# Mutating a nanobody against a DUF4376 protein

The target is a DUF4376 domain-containing protein from Pseudomonadota, and the sequence used here may be one domain of it.

Target sequence: MAYELHIERRSHELTIAEWQTAVIQLDGVRLANNDSSAVNPSTGEVISMANRDGVAEILLESGEWATCFHFVRGQISFRATATISMASDPAHIAAAKLATALGAEIVGDEGETYDWQVG

The binder is a nanobody of 122 residues.

Starting sequence: QVQLVESGGGLVQAGGSLRLSCAASGRIDSIYLMGWFRQAPGKERDIVAAINESKGKIYYADSVKGRFTISRDNAKNTVYLQMNSLKPEDTAVYYCNANDPSGPGPGASSSWGQGTQVTVSS

In silico complex, binder last:
């Protein structure tokens, strides 16, 4: 079972430019690459990945980057993992910083608000 | 807040080059994120390249990586976008952006230029 959380601004929708600016300024978060492709090893065929505009990745403790945030219709959506409430969780840290930078709130699917502190 | 003025746009044939300039009216601190965005007809404004000197970060969208170069000349208070190997899909209005990361929220700390048109004919 997966819960969705949202970074949203009640006064007006976020623009994709605002989102991209906020992501680029933070450490541990980056914009996902668009136009990525893979090669089918059996056929040699190049497989183009779907366009990932407004997708951001977070840096995990392993040193790997993982998809976390999606820009959808003026809001940011991300999955609430089992550890999402822990202040040490990378997605928690990133979401708190992004919401602050955007002047936005973190809201759950049931309308609950979260006051996650930066730093 | 800084005022930004873009220049250098125009009409160019595919495969050609253009250099955009963004002159700032006020001092641009090294902590600013300076960037170029573009907006094609029917699309939202989308990031092209950005530079933050204090963090040593340079960003390029995948669609322009290897063809475009962002640079900053602190003596001239100017940010540049060198665009090589231009393609028709690069056609857009290009906007310069300055974002002060110490300000509250992006709307209060962000400055935009007026835009400069780049048209790439095939």
């Amino acid at each position: 079972m997966a819960y969705e959380l949202h970074i949203e601004r009640r006064s007006h929708e976020l623009t994709i430019a605002e989102w991209q600016t906020a992501v680029i300024q933070l450490d541990g978060v980056r914009l996902a690459n668009n136009d990525s492709s893979a090669v089918n090893p059996s056929t040699g065929e190049v497989i183009s990945m779907a366009n990932r505009d407004g997708v951001a990745e977070i840096l995990l403790e392993s040193g790997e980057w993982a998809t976390c945030f999606h820009f959808v219709r003026g809001q940011i959506s991300f999955r609430a993992t089992a550890t999402i409430s822990m202040a040490s969780d990378p997605a928690h840290i990133a979401a708190a910083k992004l919401a602050t930078a955007l002047g936005a709130e973190i809201v759950g699917d049931e309308g609950e608000t979260y006051d996650w502190q930066v730093g | 807040q800084v005022q930004l003025v873009e220049s250098g746009g125009g009409l160019v044939q595919a495969g050609g080059s253009l250099r955009l300039s963004c002159a700032a009216s006020g001092r641009i601190d090294s902590i600013y994120l300076m960037g170029w965005f573009r907006q094609a007809p029917g699309k939202e404004r989308d990031i092209v390249a950005a530079i933050n000197e204090s963090k040593g970060k340079i960003y390029y969208a995948d669609s322009v990586k290897g063809r475009f170069t962002i640079s900053r000349d602190n003596a001239k208070n100017t940010v540049y976008l060198q665009m090589n190997s231009l393609k028709p899909e690069d056609t857009a209005v290009y906007y310069c952006n300055a974002n002060d990361p110490s300000g509250p929220g992006p709307g209060a700390s962000s400055s935009w230029g007026q835009g400069t048109q780049v048209t790439v004919s095939s």

Numbering runs sequentially along each chain and follows no antibody scheme. The site centres on a target helix that presents Ile16, Ala17, Gln20, Thr21, Ile24 and Gln25, followed by Asp27, Leu31, Asn33 and Asn34 in neighbouring loop and strand segments.

At the start, the binder's framework residues Phe37, Glu44, Asp46, Ile47 and Trp112 lie against the helix, mostly near its beginning. Binder Leu33 in CDR1 and Asn99 in CDR3 meet its later turns, while CDR2 and framework Asp62 reach the segments beyond. Every structure, gain and loss described here is a computational estimate, and none has been measured.

## Mutant 1: Ala50→Tyr + Asn99→Leu

Is Ala50→Tyr + Asn99→Leu worth making in the binder?

Prediction: Probably not; binding is expected to fall sharply.

Binder Ala50 in CDR2 has no steady target contact, while Asn99 rests on target Thr21 and hydrogen-bonds to target Gln25. The mutant cannot be placed reliably on the target. Leucine's side chain cannot form that bond, and tyrosine may crowd the interface, but either mutation could be responsible. Neither is kept.

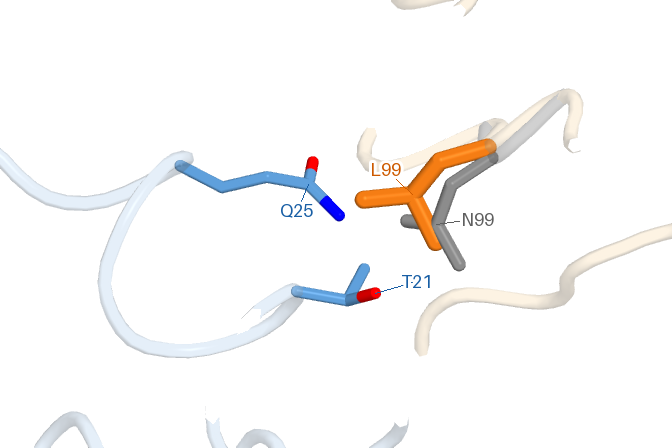
Binder Asn99→Leu is laid onto the earlier pose near target Thr21 and Gln25, with the old side chain gray, the new one orange and target residues blue. These views use one predicted model apiece and draw its polar contacts as dashes; the text follows the consensus of the predictions, so the two can differ.

## Mutant 2: Asn99→His

Is binding gained or reduced with Asn99→His?

Prediction: Gained, in the model.

Histidine keeps the packing against target Thr21, although this structure lacks both the hydrogen bond to target Gln25 and binder Leu33's contact with that residue. The contacts therefore do not explain the gain. Perhaps the ring fills the space better while remaining polar. His99 is carried forward.

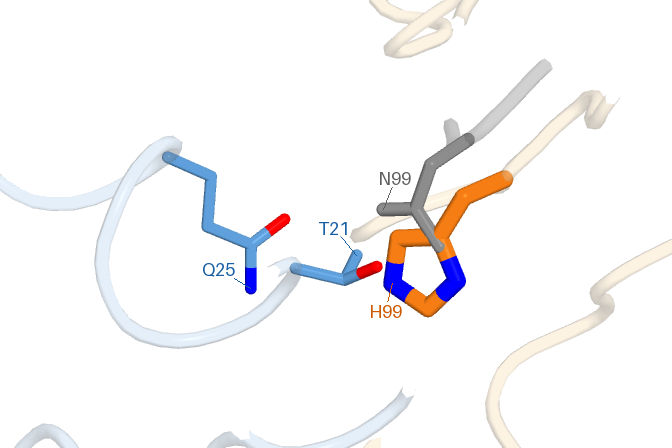
Binder Asn99→His is shown with target Thr21 and Gln25.

## Mutant 3: Pro106→Val

Is Pro106→Val predicted to improve on the best design so far?

Prediction: Yes, it is an improvement.

Binder Pro106 in CDR3 only grazes target Gly103. Valine nestles against target Glu18, Thr21, Ala22 and Leu102, bridging two helices, and its backbone hydrogen-bonds to that of target Ala101. Its compact, nonpolar side chain appears to suit this recess. Replacing proline also frees a backbone NH and relaxes the loop's geometry, which may help the bond form. Val106 is kept alongside His99.

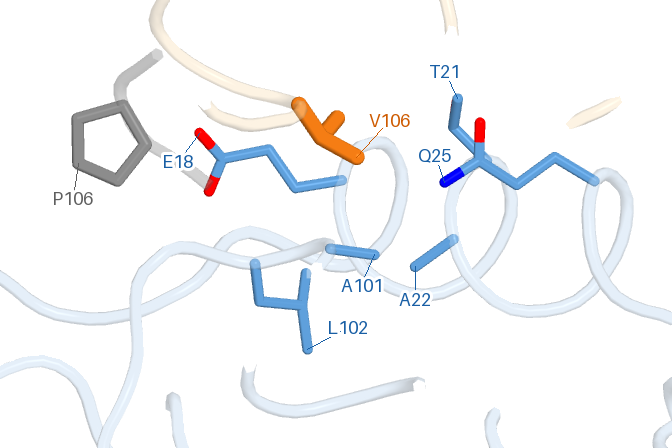
Binder Pro106→Val is shown with target Glu18, Thr21, Ala22, Ala101 and Leu102, the old binder laid onto the new pose.

## Mutant 4: Leu33→Ile

How does Leu33→Ile change binding?

Prediction: It severely erodes modelled binding.

Binder Leu33 lies against target Thr21 and Ile24, whereas isoleucine meets target Ile24 and Gln25. The pose shifts, binder Lys55 loses its hydrogen bond to the backbone of target Gln25, and binder Tyr59 leaves target Ile24. Isoleucine has leucine's size but branches closer to the backbone, so shape is the likely problem. Leu33 stays.

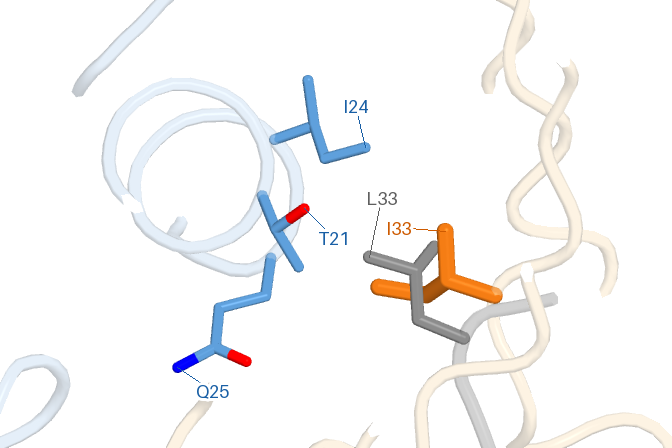
Binder Leu33→Ile is shown with target Thr21, Ile24 and Gln25.

## Mutant 5: Gly56→Lys + His99→Glu

What is the verdict on Gly56→Lys + His99→Glu?

Prediction: Highly detrimental to computed binding.

Binder Gly56 in CDR2 makes no lasting target contact. In the best design so far, binder His99 touches target Thr21 and now also hydrogen-bonds to target Gln25. The mutant has no dependable pose. A negative charge may be costly to shelter against the helix, though the lysine's effect cannot be separated out. Both mutations are dropped.

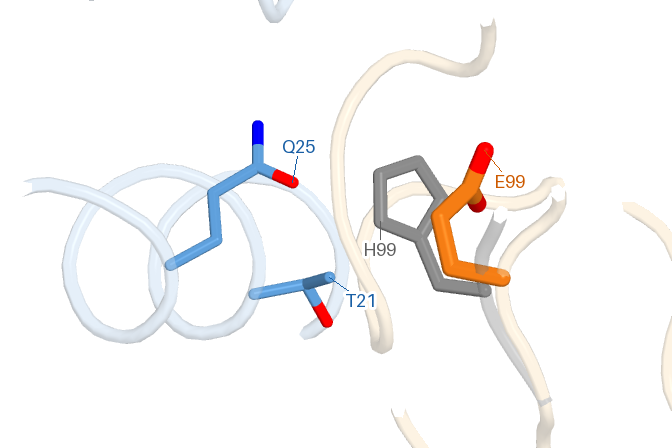
Binder His99→Glu is laid onto the earlier pose beside target Thr21 and Gln25.

## Mutant 6: Tyr59→Asp + Gly105→Ser

Would Tyr59→Asp + Gly105→Ser be worthwhile?

Prediction: Probably not; a large drop in binding is predicted.

Binder Tyr59 in CDR2 covers target Ile24 and Leu31, while binder Gly105 in CDR3 just brushes target Ala101. No convincing complex emerges for the mutant. A short, charged aspartate is plausibly a poor substitute for an aromatic ring on that hydrophobic patch, but the serine may contribute too. Neither is retained.

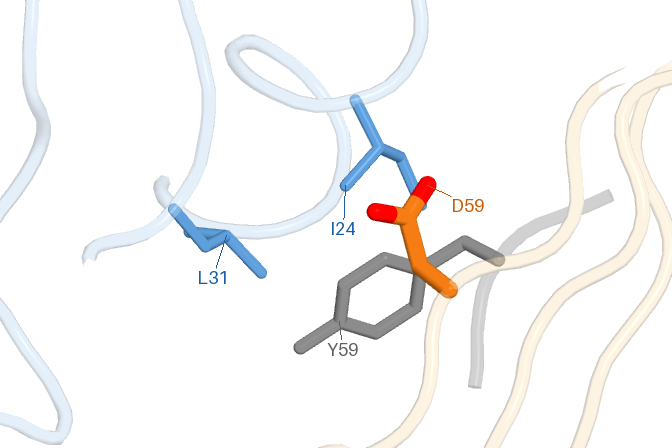
Binder Tyr59→Asp is shown with target Ile24 and Leu31.

## Mutant 7: Gly105→Phe + Val106→Ala

Does binding rise or fall with Gly105→Phe + Val106→Ala?

Prediction: It is expected to fall.

Phenylalanine gains packing against target Gly103. Alanine preserves the backbone bond to target Ala101 and the contact with target Glu18, but no longer reaches target Thr21, Ala22 or Leu102. Underfilling the recess may outweigh the new contact, although neither mutation is tested alone. The pair is set aside.

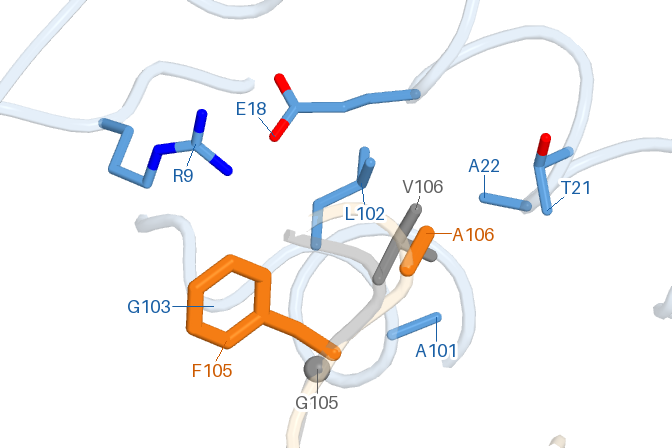
Binder Gly105→Phe + Val106→Ala is shown with target Glu18, Thr21, Ala22, Ala101, Leu102 and Gly103.

## Mutant 8: Leu33→Ile + Pro104→Thr

Is Leu33→Ile + Pro104→Thr expected to surpass the best design so far?

Prediction: No, it is a large step backward.

Isoleucine touches only target Gln25, giving up leucine's contacts with target Thr21 and Ile24. In CDR3, binder Pro104 skims target Thr100, and its replacement finds no steady partner. Since Leu33→Ile is very damaging alone, it could account for this result, leaving the threonine's effect unknown. Neither is kept.

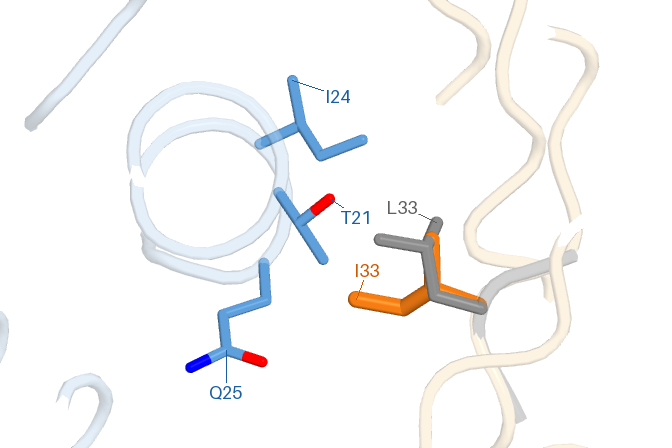
Binder Leu33→Ile appears beside target Thr21, Ile24 and Gln25.

## Mutant 9: His99→Ile

Briefly, what does His99→Ile do to binding?

Prediction: It greatly weakens computed binding.

Binder His99 offers both packing against target Thr21 and a hydrogen bond to target Gln25. Isoleucine's side chain can only pack, and the mutant's placement becomes uncertain. Together with the leucine and glutamate mutants, each of which carries a second mutation, this suggests a preference for a polar side chain without negative charge. His99 remains.

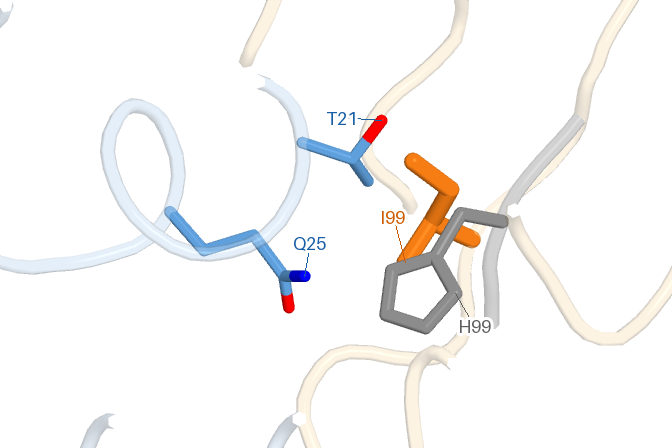
Binder His99→Ile is shown with target Thr21 and Gln25.

## Mutant 10: Pro101→Ser

What is the verdict on Pro101→Ser?

Prediction: Strongly detrimental in the model.

Binder Pro101 in CDR3 has only a glancing contact with target Gln25, yet the serine mutant yields no reliable pose. So small a contact does not explain the loss. Proline restricts the backbone and may hold the loop in a useful shape. Pro101 stays.

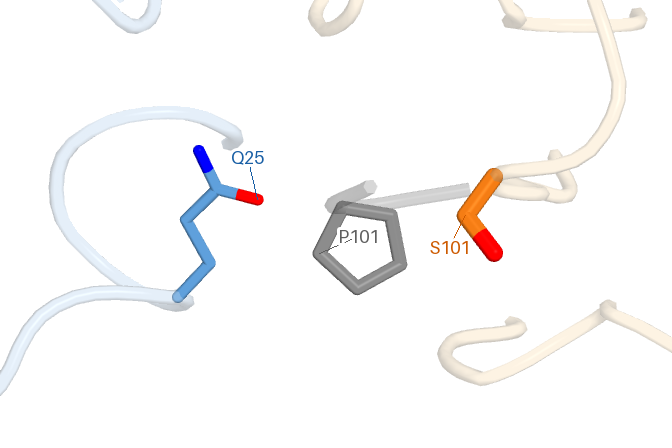
Binder Pro101→Ser is laid onto the earlier pose beside target Gln25.

## Mutant 11: Pro104→Glu + Gly105→Ala

Is Pro104→Glu + Gly105→Ala worth trying?

Prediction: Probably not; binding is expected to drop steeply.

The two original binder residues lightly touch target Thr100 and Ala101, respectively, and the mutant cannot be positioned with confidence. With so little direct contact at stake, altered loop geometry or an added negative charge near an acidic target could be the cause. Both mutations are discarded.

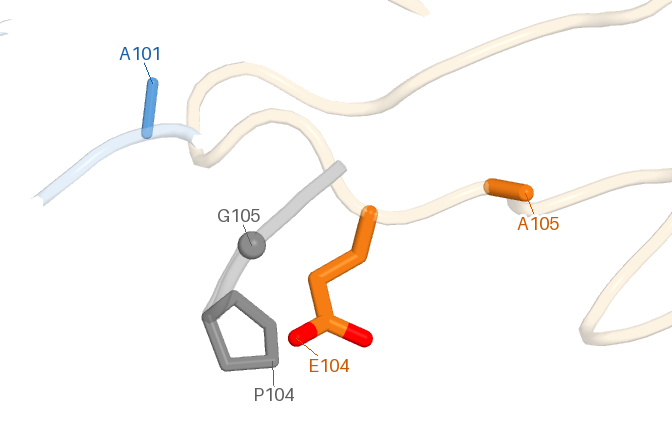
Binder Pro104→Glu + Gly105→Ala is laid onto the earlier pose beside target Ala101.

## Mutant 12: Pro101→Leu

Is binding gained or reduced with Pro101→Leu?

Prediction: Modelled binding is greatly reduced.

Leucine replaces the proline that grazes target Gln25, and no trustworthy pose results. A small polar residue and a larger hydrophobic one have now both fared badly here, supporting the inference that proline's backbone constraint matters. Binder Pro101 is retained.

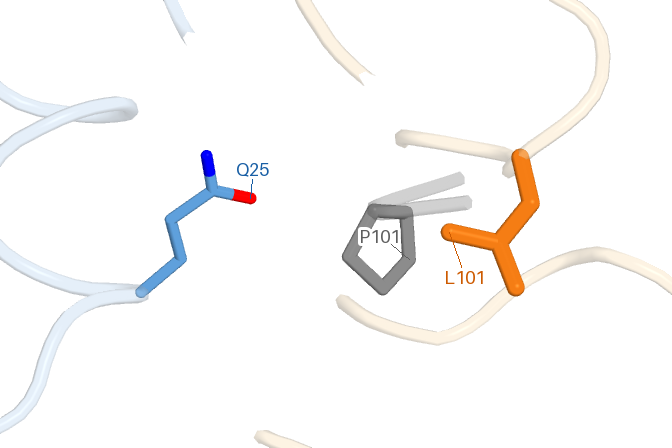
Binder Pro101→Leu is laid onto the earlier pose near target Gln25.

## Mutant 13: Lys57→Trp

Is Lys57→Trp predicted to be an improvement on the best design so far?

Prediction: No, it is a step backward.

Binder Lys57 in CDR2 forms a salt bridge with target Asp27. Tryptophan exchanges this for packing against target Ile24 and Gln25, while binder Asp62 loses its hydrogen bond to the backbone of target Asn34. The added packing apparently does not repay the lost polar interactions. Lys57 stays.

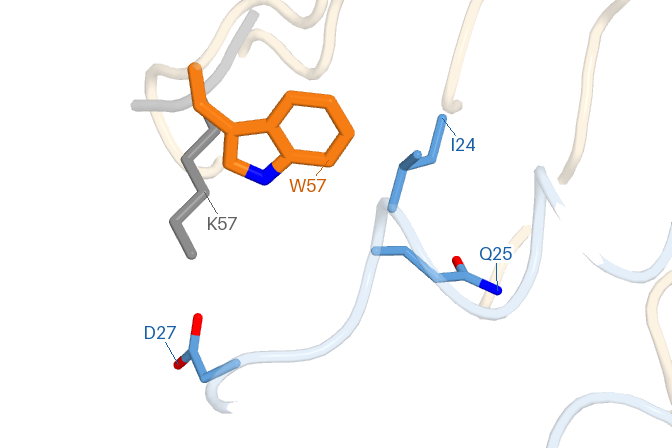
Binder Lys57→Trp is shown with target Ile24, Gln25 and Asp27.

## Mutant 14: Val106→Phe

In short, how does Val106→Phe affect binding?

Prediction: It sharply lowers expected binding.

Binder Val106 fits among target Glu18, Thr21, Ala22 and Leu102, with its backbone bonded to target Ala101. With phenylalanine, the model finds no convincing arrangement. The rigid ring is probably too large for the recess. Val106 is kept.

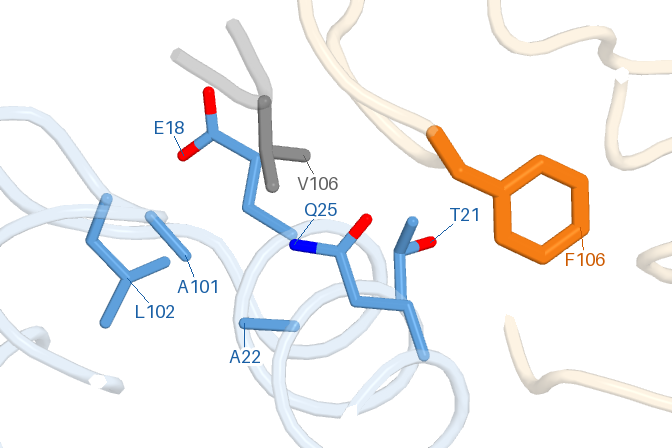
Binder Val106→Phe is laid onto the earlier pose among target Glu18, Thr21, Ala22, Ala101 and Leu102.

## Mutant 15: Leu33→Phe + Ala50→Thr

What is the verdict on Leu33→Phe + Ala50→Thr?

Prediction: Very detrimental to predicted binding.

Binder Leu33 rests on target Thr21 and Ile24, and binder Ala50 just reaches that same isoleucine. Enlarging both leaves the complex without a dependable pose. Crowding around target Ile24 is a reasonable inference, but neither mutation can be singled out. Both are dropped.

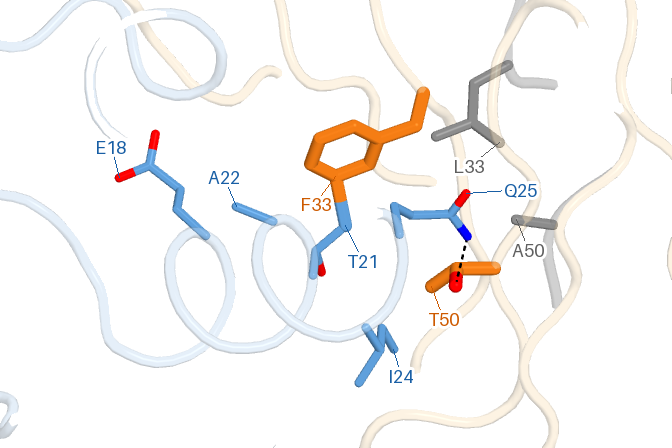
Binder Leu33→Phe + Ala50→Thr is shown with target Glu18, Thr21, Ala22, Ile24 and Gln25.

## Mutant 16: Val106→Tyr

Is Val106→Tyr worth making?

Prediction: Probably not; a large loss of binding is expected.

Tyrosine replaces the valine lodged between the two target helices, and the mutant cannot be placed reliably. The result echoes phenylalanine, pointing to aromatic bulk as the likely difficulty, with no rescue from the hydroxyl group. Binder Val106 remains.

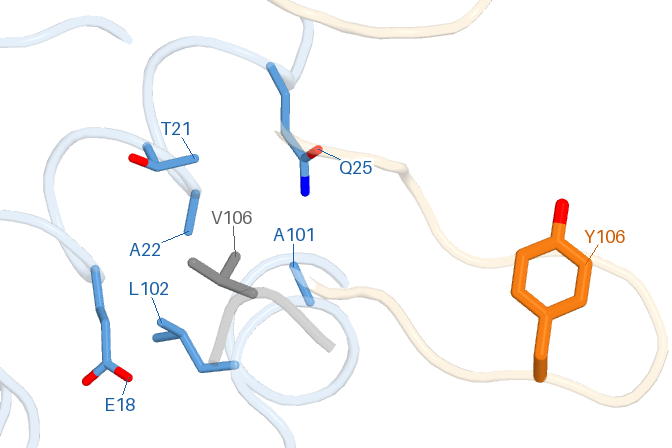
Binder Val106→Tyr is laid onto the earlier pose among target Glu18, Thr21, Ala22, Ala101 and Leu102.

## Mutant 17: Gly105→Asn + Gly107→Leu

Does binding rise or fall with Gly105→Asn + Gly107→Leu?

Prediction: It is expected to rise.

The CDR3 glycines flanking binder Val106 only brush target Ala101 and Glu18. Asparagine now sits against target Gly103, and leucine against target Glu18, perhaps along the nonpolar stem of that side chain. The pair seems to widen the loop's contact surface, though the credit cannot be divided. Both mutations are carried forward.

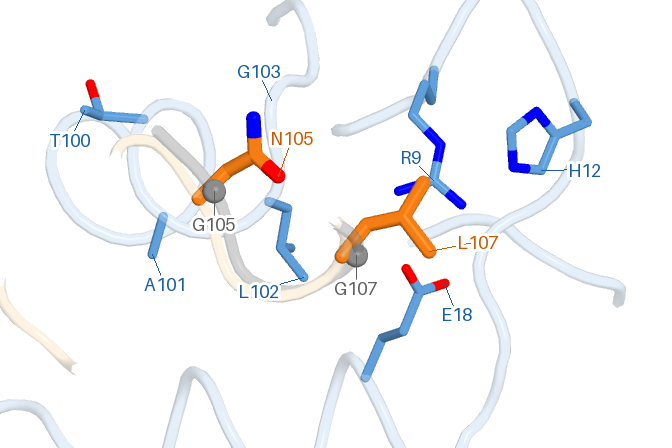
Binder Gly105→Asn + Gly107→Leu is shown with target Arg9, His12, Glu18, Ala101 and Gly103.

## Mutant 18: Val106→Phe

With binder Asn105 and Leu107 in place, is Val106→Phe predicted to improve on the best design so far?

Prediction: No, it is a large step backward.

Here valine contacts target Glu18, Thr21 and Ala22. Phenylalanine keeps the first two and the backbone bond to target Ala101, but loses target Ala22, while binder Leu107 comes away from target Glu18. The ring seems both to fit poorly and to displace its neighbour. Val106 stays.

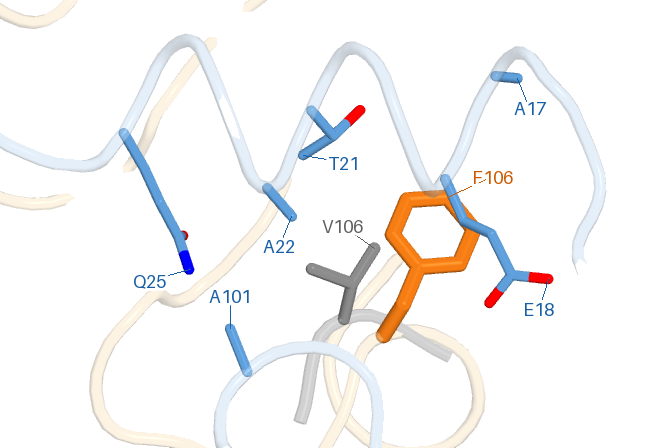
Binder Val106→Phe is shown with target Ala17, Glu18, Thr21, Ala22, Gln25 and Ala101.

## Asn99→His + Gly105→Asn + Pro106→Val + Gly107→Leu

The best design overall is mutant 17, which carries these four CDR3 mutations. It is predicted to bind far better than the starting nanobody, and its interface is modelled with confidence.

Final sequence: QVQLVESGGGLVQAGGSLRLSCAASGRIDSIYLMGWFRQAPGKERDIVAAINESKGKIYYADSVKGRFTISRDNAKNTVYLQMNSLKPEDTAVYYCNAHDPSGPNVLASSSWGQGTQVTVSS

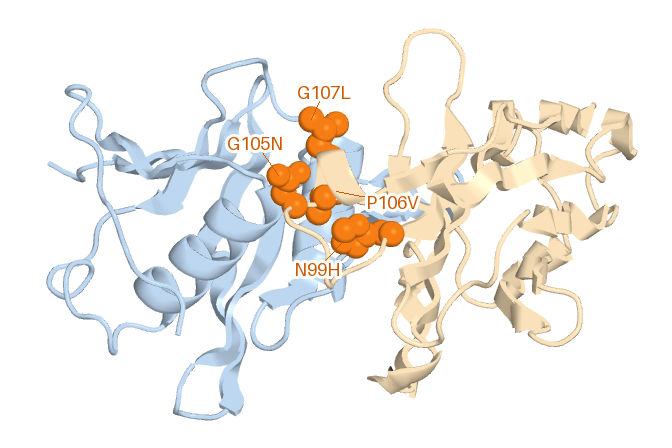
The whole final complex shows the target in pale blue, the binder in pale orange and the side chains that differ from the start as orange spheres.

## What this target wants from a binder

The predictions favor close, well-shaped packing along the target helix from Ile16 to Gln25. In the binder's CDR3, they favor a compact hydrophobic valine at 106, with its backbone bonded to target Ala101 and with Asn105 and Leu107 together on its flanks. Binder position 99 does best with histidine, a polar ring facing target Thr21 and Gln25, and position 101 with proline, probably for loop shape.

Around target Ile24, the favored design keeps hydrophobic binder Leu33 and Ile47 and aromatic Tyr59. Positively charged binder Lys55 and Lys57 pair with target Asp27. The binder's framework contacts, from Phe37, Glu44, Asp46, Ile47, Asp62 and Trp112, are present in both the starting and final designs, but their preferences are untested.

In the binder, the predictions argue against aromatic rings or proline at 106, isoleucine at 33 or 99, replacing Pro101, and trading Lys57's charge for tryptophan's bulk. Alanine at 106, leucine or glutamate at 99, aspartate at 59, substitutions at 104 and larger residues at 33 or 50 also look unfavorable, though that evidence comes only from paired mutations.